Reshaping a minibinder against an NADH-dependent FMN reductase

The target was an NADH-dependent FMN reductase from Shouchella, or possibly one domain of it: MGKTVFIYGGNSKQSRLIGLWQKASSVFAEYGEKVETIFVHELPGNDLLAANPKSEAVQQAKQKVEQASTIVVFTPIYKASFSGILKTFLDLLPQKACSEKIVLPIAIGGTFGHLLAIDYALKPVLAALGATTILSGVFVLDQDVKQEESGTYVLMEQANERLEQQVRIAQKTAQSAFITN

The starting design was a helical minibinder of 71 residues: GPSINELAATDEGREDYKETYKRILERAAAGDREAQRLAAEHQALLLNSQLTDEEERRLGRIFLRMKRALQ

In silico complex, binder last:
């Protein structure tokens, strides 16, 4: 079986996007899979901005992408597109970094009008990186993620169910592709 | 009238929105001037990460105009 890596394109863990990440993590944990996460905002910022090829932190992150067969990408929608920091990391990946991999895009934003950014901003970049299968993706409204008094972010029921369903589809797609080969 | 968030609240509404936009872009690429204008209006409204309630309703109206243009 292949490995799954999460790429977290949010600027902070102090945001509603972390709730989507936590839910996806919990679905993978139900099957005994501990998923590694690349928190792009925690990579050395100067290395990302300079595209430093000698950065050990960035090289280790790229290796996690290389070794994965499934990639789950999390991003807020800023200015009708996925986040700029996500792009700085994606720009450092080799030409075929997503070749023969399954990619699930997950986005959060203030309006369902921005759900189109998955198809028209993010998916073209993933395809340029050679992604074999790019799933439909999940868009969650900011208002459907609530911060509880504990500080924990939780998804409203229907958004929670949609996200879980798409994560499970990614898992099944990865299993089917592995068996067929 | 309804906002884009109301129109896209269901799985069916979100798929309808994605399909409608796809077909509008196809017509715009083929030279349809009304489709080009609708796509441009849509894009201009979505440049902000946050929309006011009025902008959400205007986006809903643009979506419905796109659907009508495809009929």

The site centred on a target helix bearing Phe112, Gly113, His114, Leu115, Leu116, Asp119 and Tyr120, with Lys79, Gly110 and Thr111 in nearby loops. All structures and binding outcomes here were predicted by computer, and none was measured.

From the binder's first helix, Asn5 hydrogen-bonded to the target's Thr111 and Phe112 backbone, while Ala8 rested against Phe112. Its second helix laid Arg14, Tyr17, Lys18, Tyr21 and Leu25 along the target from Phe112 to Tyr120. Further on, binder residues Leu46 and Asn48 hydrogen-bonded through their backbones to His114, Ser49 to the Lys79 backbone, and Glu56 to Thr111. Each candidate was made from the best design so far, the parent, and compared with it.

Following p.Ala8Ile + p.Lys18Asn, the predicted complex was much less stable. Ile8 still met the target's Phe112, but Asn18 gave up Lys18's contact with Leu115 and made a backbone hydrogen bond to Tyr120. The binder's Tyr17 also lost its hydrogen bond to the Gly113 backbone. Asparagine lacks lysine's long hydrocarbon stem, which may have mattered, though either mutation could have been responsible.

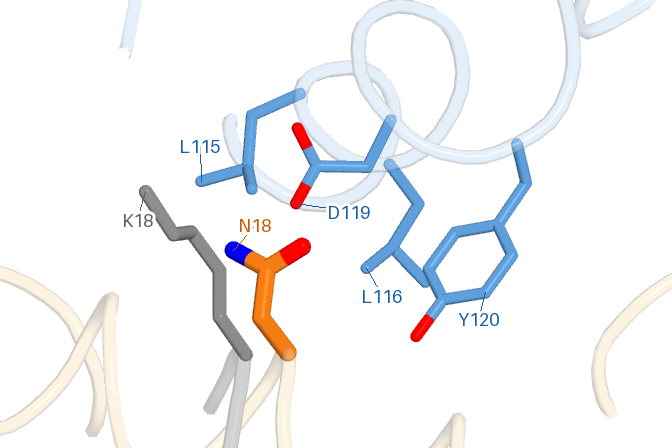
The p.Lys18Asn mutation beside target Leu115, Leu116, Asp119 and Tyr120, with the old side chain gray, the new one orange and target residues blue. Each close-up shows one of several predicted models, with close polar atoms joined by dashes; the text goes by what most predictions agree on, which may be fewer bonds.

The model said p.Ser49Glu left the interface about as strong as before. Glutamate kept this loop position's hydrogen bond to the target's Lys79 backbone and added contact with Tyr78. The longer side chain evidently fitted without earning anything, and the parent stayed.

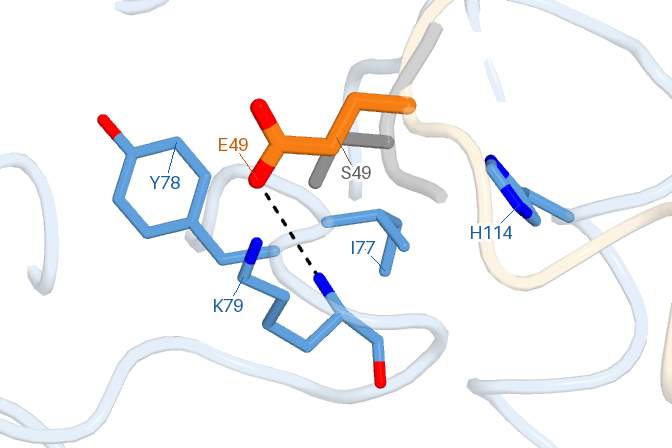
The p.Ser49Glu mutation with target Ile77, Tyr78, Lys79 and His114.

Consider p.Ala8Glu + p.Tyr17Glu, which sharply lowered the predicted affinity. Tyr17 had lain across the target's Gly113, Leu115 and Leu116 and donated a hydrogen bond, whereas Glu17 only grazed the surface. Glu8 remained against Phe112. Both mutations brought charge to a largely nonpolar patch, a plausible shared cause.

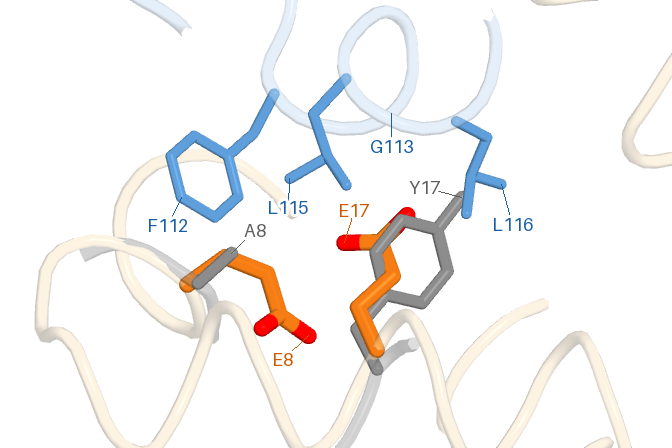
The p.Tyr17Glu and p.Ala8Glu mutations with target Phe112, Gly113, Leu115 and Leu116.

Versus the parent, p.Ala8Ser + p.Leu47Phe was probably the weaker binder. Ser8 kept the contact with the target's Phe112, and Phe47, on the third helix, leaned on Lys79, which leucine had only brushed. The binder's Tyr17 lost its hydrogen bond. A hydroxyl may have suited Phe112 poorly, but the two effects could not be separated.

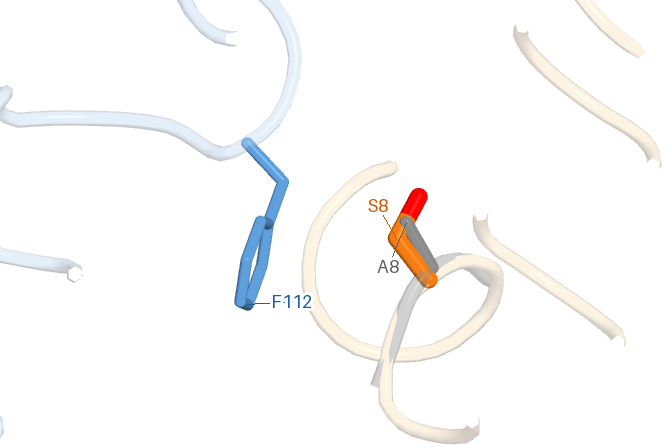
The p.Ala8Ser mutation with target Phe112.

With p.Lys18Gln + p.Leu47Tyr + p.Leu59Met, the modelled complex became far less stable. Gln18 stayed against the target's Leu115 and hydrogen-bonded to Asp119, Tyr47 settled against Lys79, and Met59 remained at the fringe near Gly113. These contacts did not explain the loss.

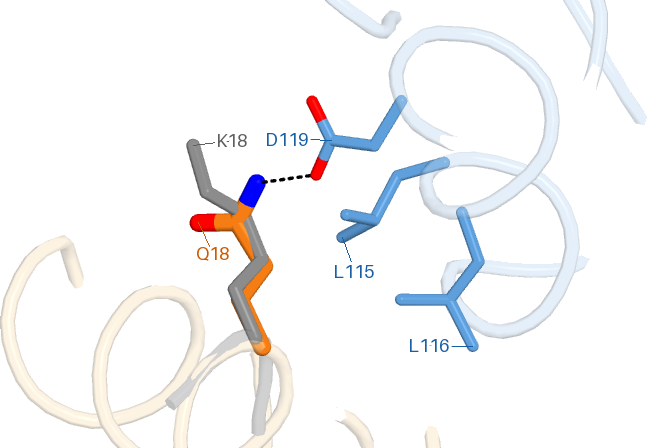
The p.Lys18Gln mutation with target Leu115, Leu116 and Asp119.

According to the model, p.Ala8Leu strengthened the interface. The partner was still the target's Phe112, but leucine offers an aromatic ring much more nonpolar surface than alanine's methyl group does, and probably covered it better. Isoleucine had appeared here in a losing pair, so either its different branching or its companion mutation had been costly. The Leu8 candidate became the parent.

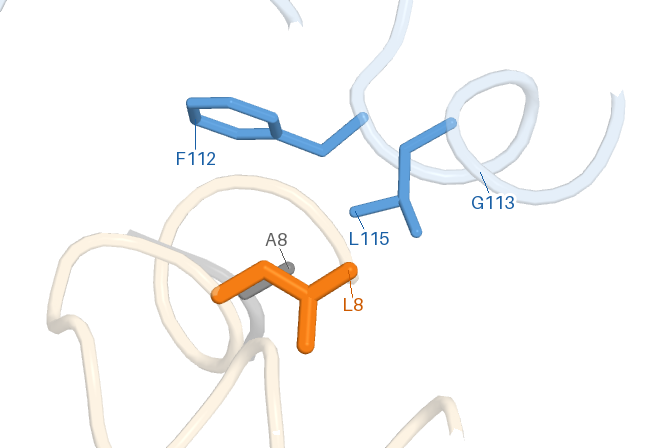
The p.Ala8Leu mutation with target Phe112, Gly113 and Leu115.

Next came p.His42Phe, which neither raised nor lowered the predicted affinity appreciably. Either ring, on the binder's third helix, only skimmed the target's Leu116. Elsewhere, binder Ile4 gained contact with Gly113 and Leu46 lost its packing against His114. Position 42 seemed too peripheral to profit from a greasier ring, and the mutation was dropped.

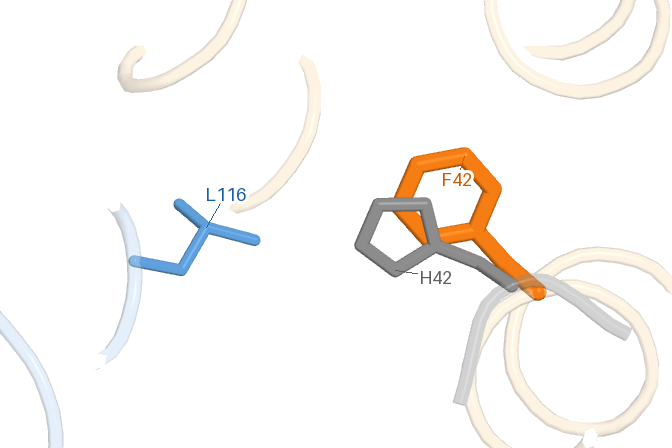
The p.His42Phe mutation with target Leu116.

The p.Leu8His candidate was predicted to be a much weaker binder than the parent. Histidine still touched the target's Phe112, but binder Asn5 lost its hydrogen bond to Thr111, and Tyr17 lost both its hydrogen bond and its contact with Leu115. Gains elsewhere, including a bond from binder Gln50 to Asp142, did not compensate. The polar, rigid ring apparently unsettled its neighbours.

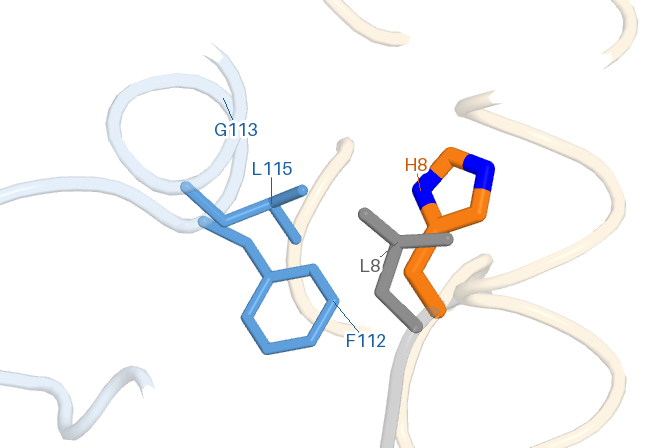
The p.Leu8His mutation with target Phe112, Gly113 and Leu115.

After p.Asn5Gly + p.Leu46Arg, the computed complex was far less stable. Glycine, which also tends to weaken helices, gave up Asn5's hydrogen bonds to the target's Thr111 and Phe112. Arg46 left Gly113 and His114 for Leu116, and the binder's Tyr17 slipped off Gly113 and Leu115. Despite a new salt bridge from binder Asp11 to target Arg162, disturbing both anchors was probably too much.

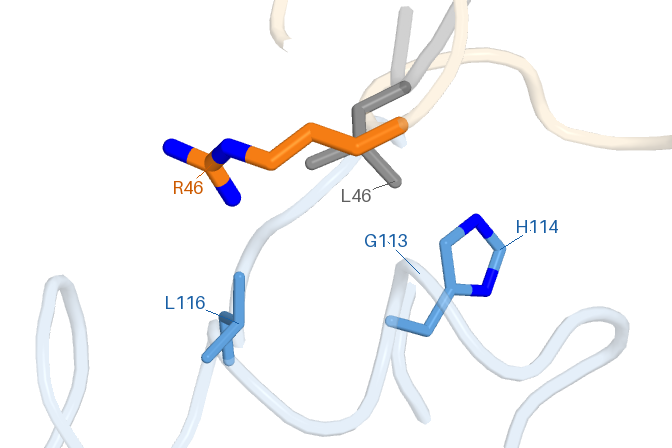
The p.Leu46Arg mutation with target Gly113, His114 and Leu116.

The model indicated that p.Ile4Leu + p.Gly60Ala strengthened the interface. Leu4, like isoleucine, only brushed the target's Thr111 and Gly113, and position 60, in the fourth helix, had no steady contact either way. Binder Leu47 gained contact with Lys79, while Tyr17 lost its hydrogen bond, which was evidently dispensable. Both new residues favor helices more than the old ones, so a steadier fold was a possible explanation. Both were carried forward.

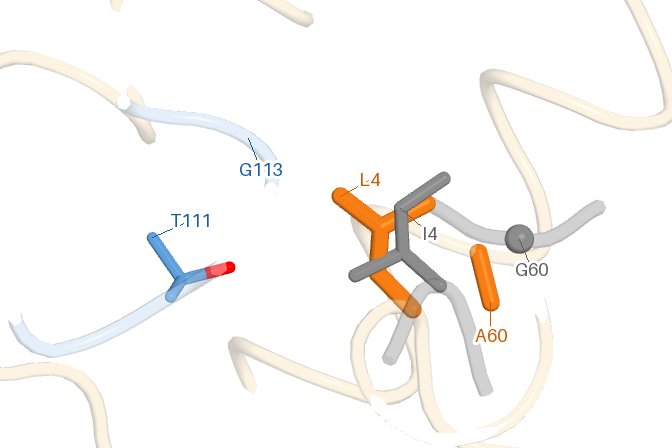
The p.Ile4Leu and p.Gly60Ala mutations with target Thr111 and Gly113.

Take p.Ala9Leu + p.Tyr17Asp + p.Leu51Gln, for which predicted affinity fell steeply. The model could not place this candidate reliably, so its contacts were unknown. In the parent, Ala9 and Leu51 had been marginal, while Tyr17 had covered the target's Gly113, Leu115 and Leu116. That made the short, charged aspartate the likeliest suspect, though it was not tested alone.

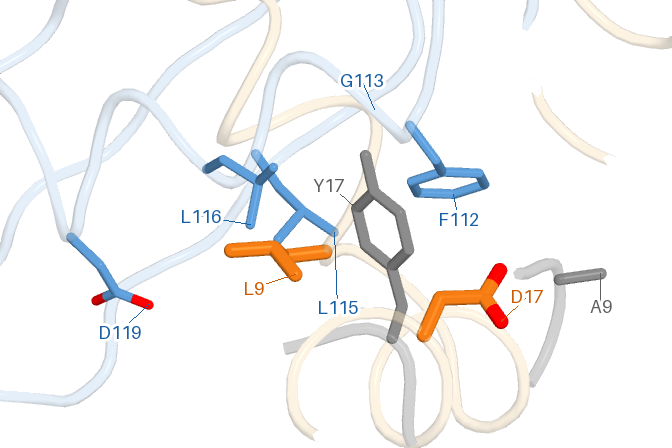
The p.Tyr17Asp and p.Ala9Leu mutations, laid onto the parent's pose, with target Phe112, Gly113, Leu115, Leu116 and Asp119.

Against the parent, p.Leu8Lys + p.Arg14Leu + p.Ser49Glu was probably a far weaker binder. Leu14 kept contact with the target's Phe112 and Leu115 and removed a positive charge near Arg162, while Glu49 again met Tyr78. But Lys8 brought charge to Phe112, and binder Asn5 lost its bond to Thr111. Since Glu49 had been neutral in an earlier parent, suspicion fell on positions 8 and 14.

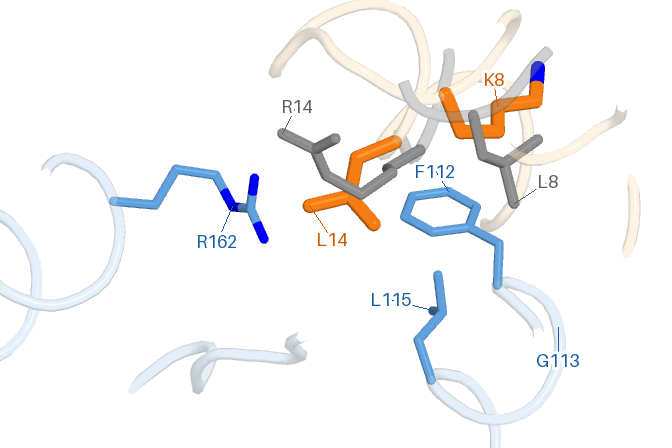
The p.Arg14Leu and p.Leu8Lys mutations with target Phe112, Gly113, Leu115 and Arg162.

Following p.Leu4Glu + p.Lys18Gln + p.Leu47Ala, the predicted complex lost much of its stability. Glu4 moved against the target's Phe112, and the binder's Asn5 lost its hold on that residue and Thr111. Gln18 again bonded to Asp119, while Ala47 scarcely reached Lys79. Dislodging Asn5 may have contributed, but no single mutation could be blamed.

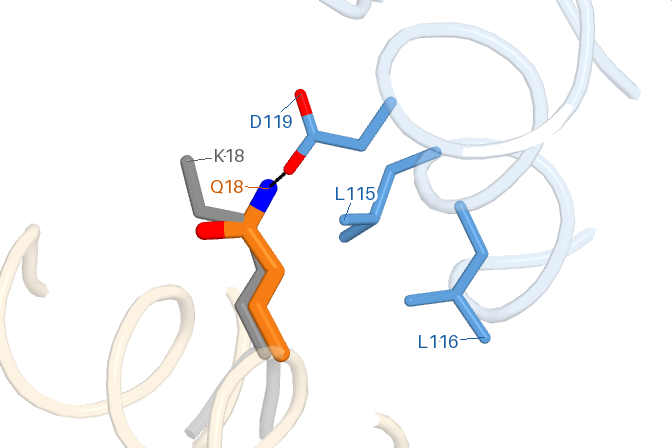
The p.Lys18Gln mutation with target Leu115, Leu116 and Asp119.

In the model, p.Tyr17Lys + p.Lys18Arg + p.Leu46Ile greatly weakened the interface. Lys17 reached the target's Leu115 and Leu116 but no longer Gly113. Arg18 left Leu115 and formed a salt bridge with Asp119, close to the like charge of target Lys123. Ile46 kept the backbone bond to His114 but lost the packing, and binder Asn5 lost its hydrogen bonds. The salt bridge seemingly could not repay the lost fit around Gly113.

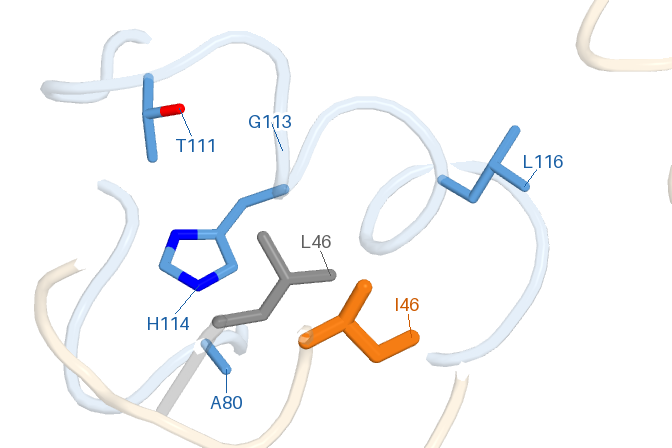
The p.Leu46Ile mutation with target Ala80, Thr111, Gly113, His114 and Leu116.

Now consider p.Thr20Val + p.Arg37Glu + p.Leu51Phe, which raised the predicted affinity. Positions 20 and 37 had no steady target contact before or after. In the binder's loop, Leu51 had just grazed the target's Thr111 and His114, whereas Phe51 nestled against both and Gly110. Binder Leu59 also closed onto Thr111. The larger ring offered the most direct explanation, although the other mutations could have helped through the fold. All three were kept.

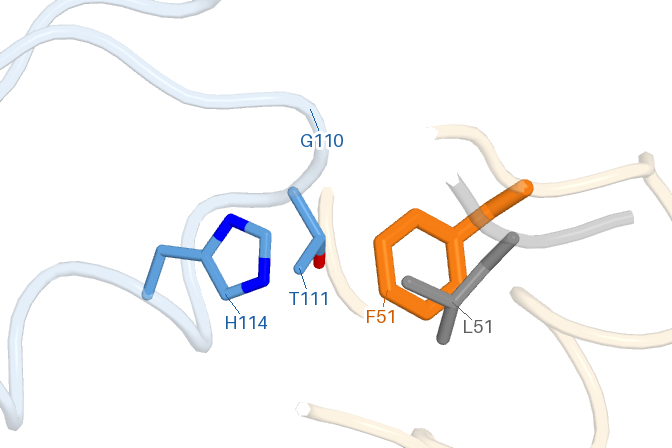
The p.Leu51Phe mutation with target Gly110, Thr111 and His114.

Compared with this parent, p.Tyr17Met was probably a much weaker binder. Methionine held the target's Leu116 but lost Gly113 and Leu115, and a new contact from binder Lys18 to Asp119 did not make up for it. This lone mutation suggested that being nonpolar was insufficient here, and that tyrosine's broad, flat ring was what spanned the patch.

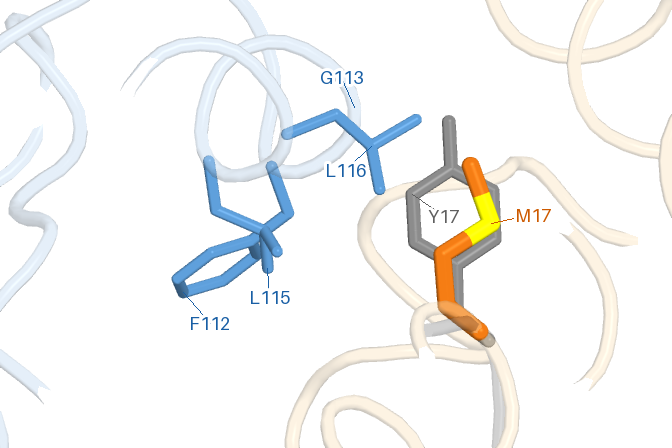
The p.Tyr17Met mutation with target Phe112, Gly113, Leu115 and Leu116.

The best design therefore carried p.Ile4Leu + p.Ala8Leu + p.Thr20Val + p.Arg37Glu + p.Leu51Phe + p.Gly60Ala. It was predicted to bind far better than the start, with a confidently modelled interface.

Its sequence was: GPSLNELLATDEGREDYKEVYKRILERAAAGDREAQELAAEHQALLLNSQFTDEEERRLARIFLRMKRALQ

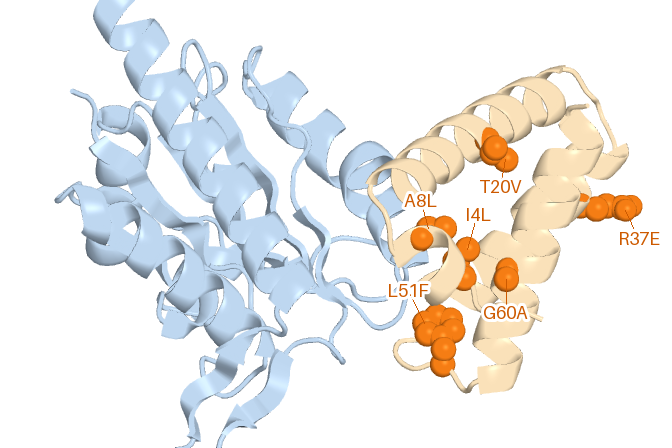
The final complex, with the target pale blue, the binder pale orange and side chains that differ from the start as orange spheres.

For this target, the predictions favored close, mostly nonpolar coverage of the stretch from Gly110 to Tyr120. The clearest preferences, shown by single mutations, were binder Leu8 against Phe112 and Tyr17 across Gly113, Leu115 and Leu116. Combined mutations suggested keeping Asn5 for its hydrogen bonds to Thr111 and Phe112, Leu46 against Gly113 and His114, and the long stems of Arg14 and Lys18 along Leu115. They also supported an aromatic ring at position 51 and, tentatively, helix-friendly residues at 4 and 60. Binder residues Tyr21, Leu25, Asn48 and Glu56 contributed contacts but were never varied, while 42 and 49 tolerated the substitutions tried.

The predictions argued against polar or charged residues at position 8, against giving up the ring at 17, and against trading the central fit for new polar bonds at the rim, since no candidate that gained a bond to the target's Asp119, Asp142 or Arg162 improved on its parent.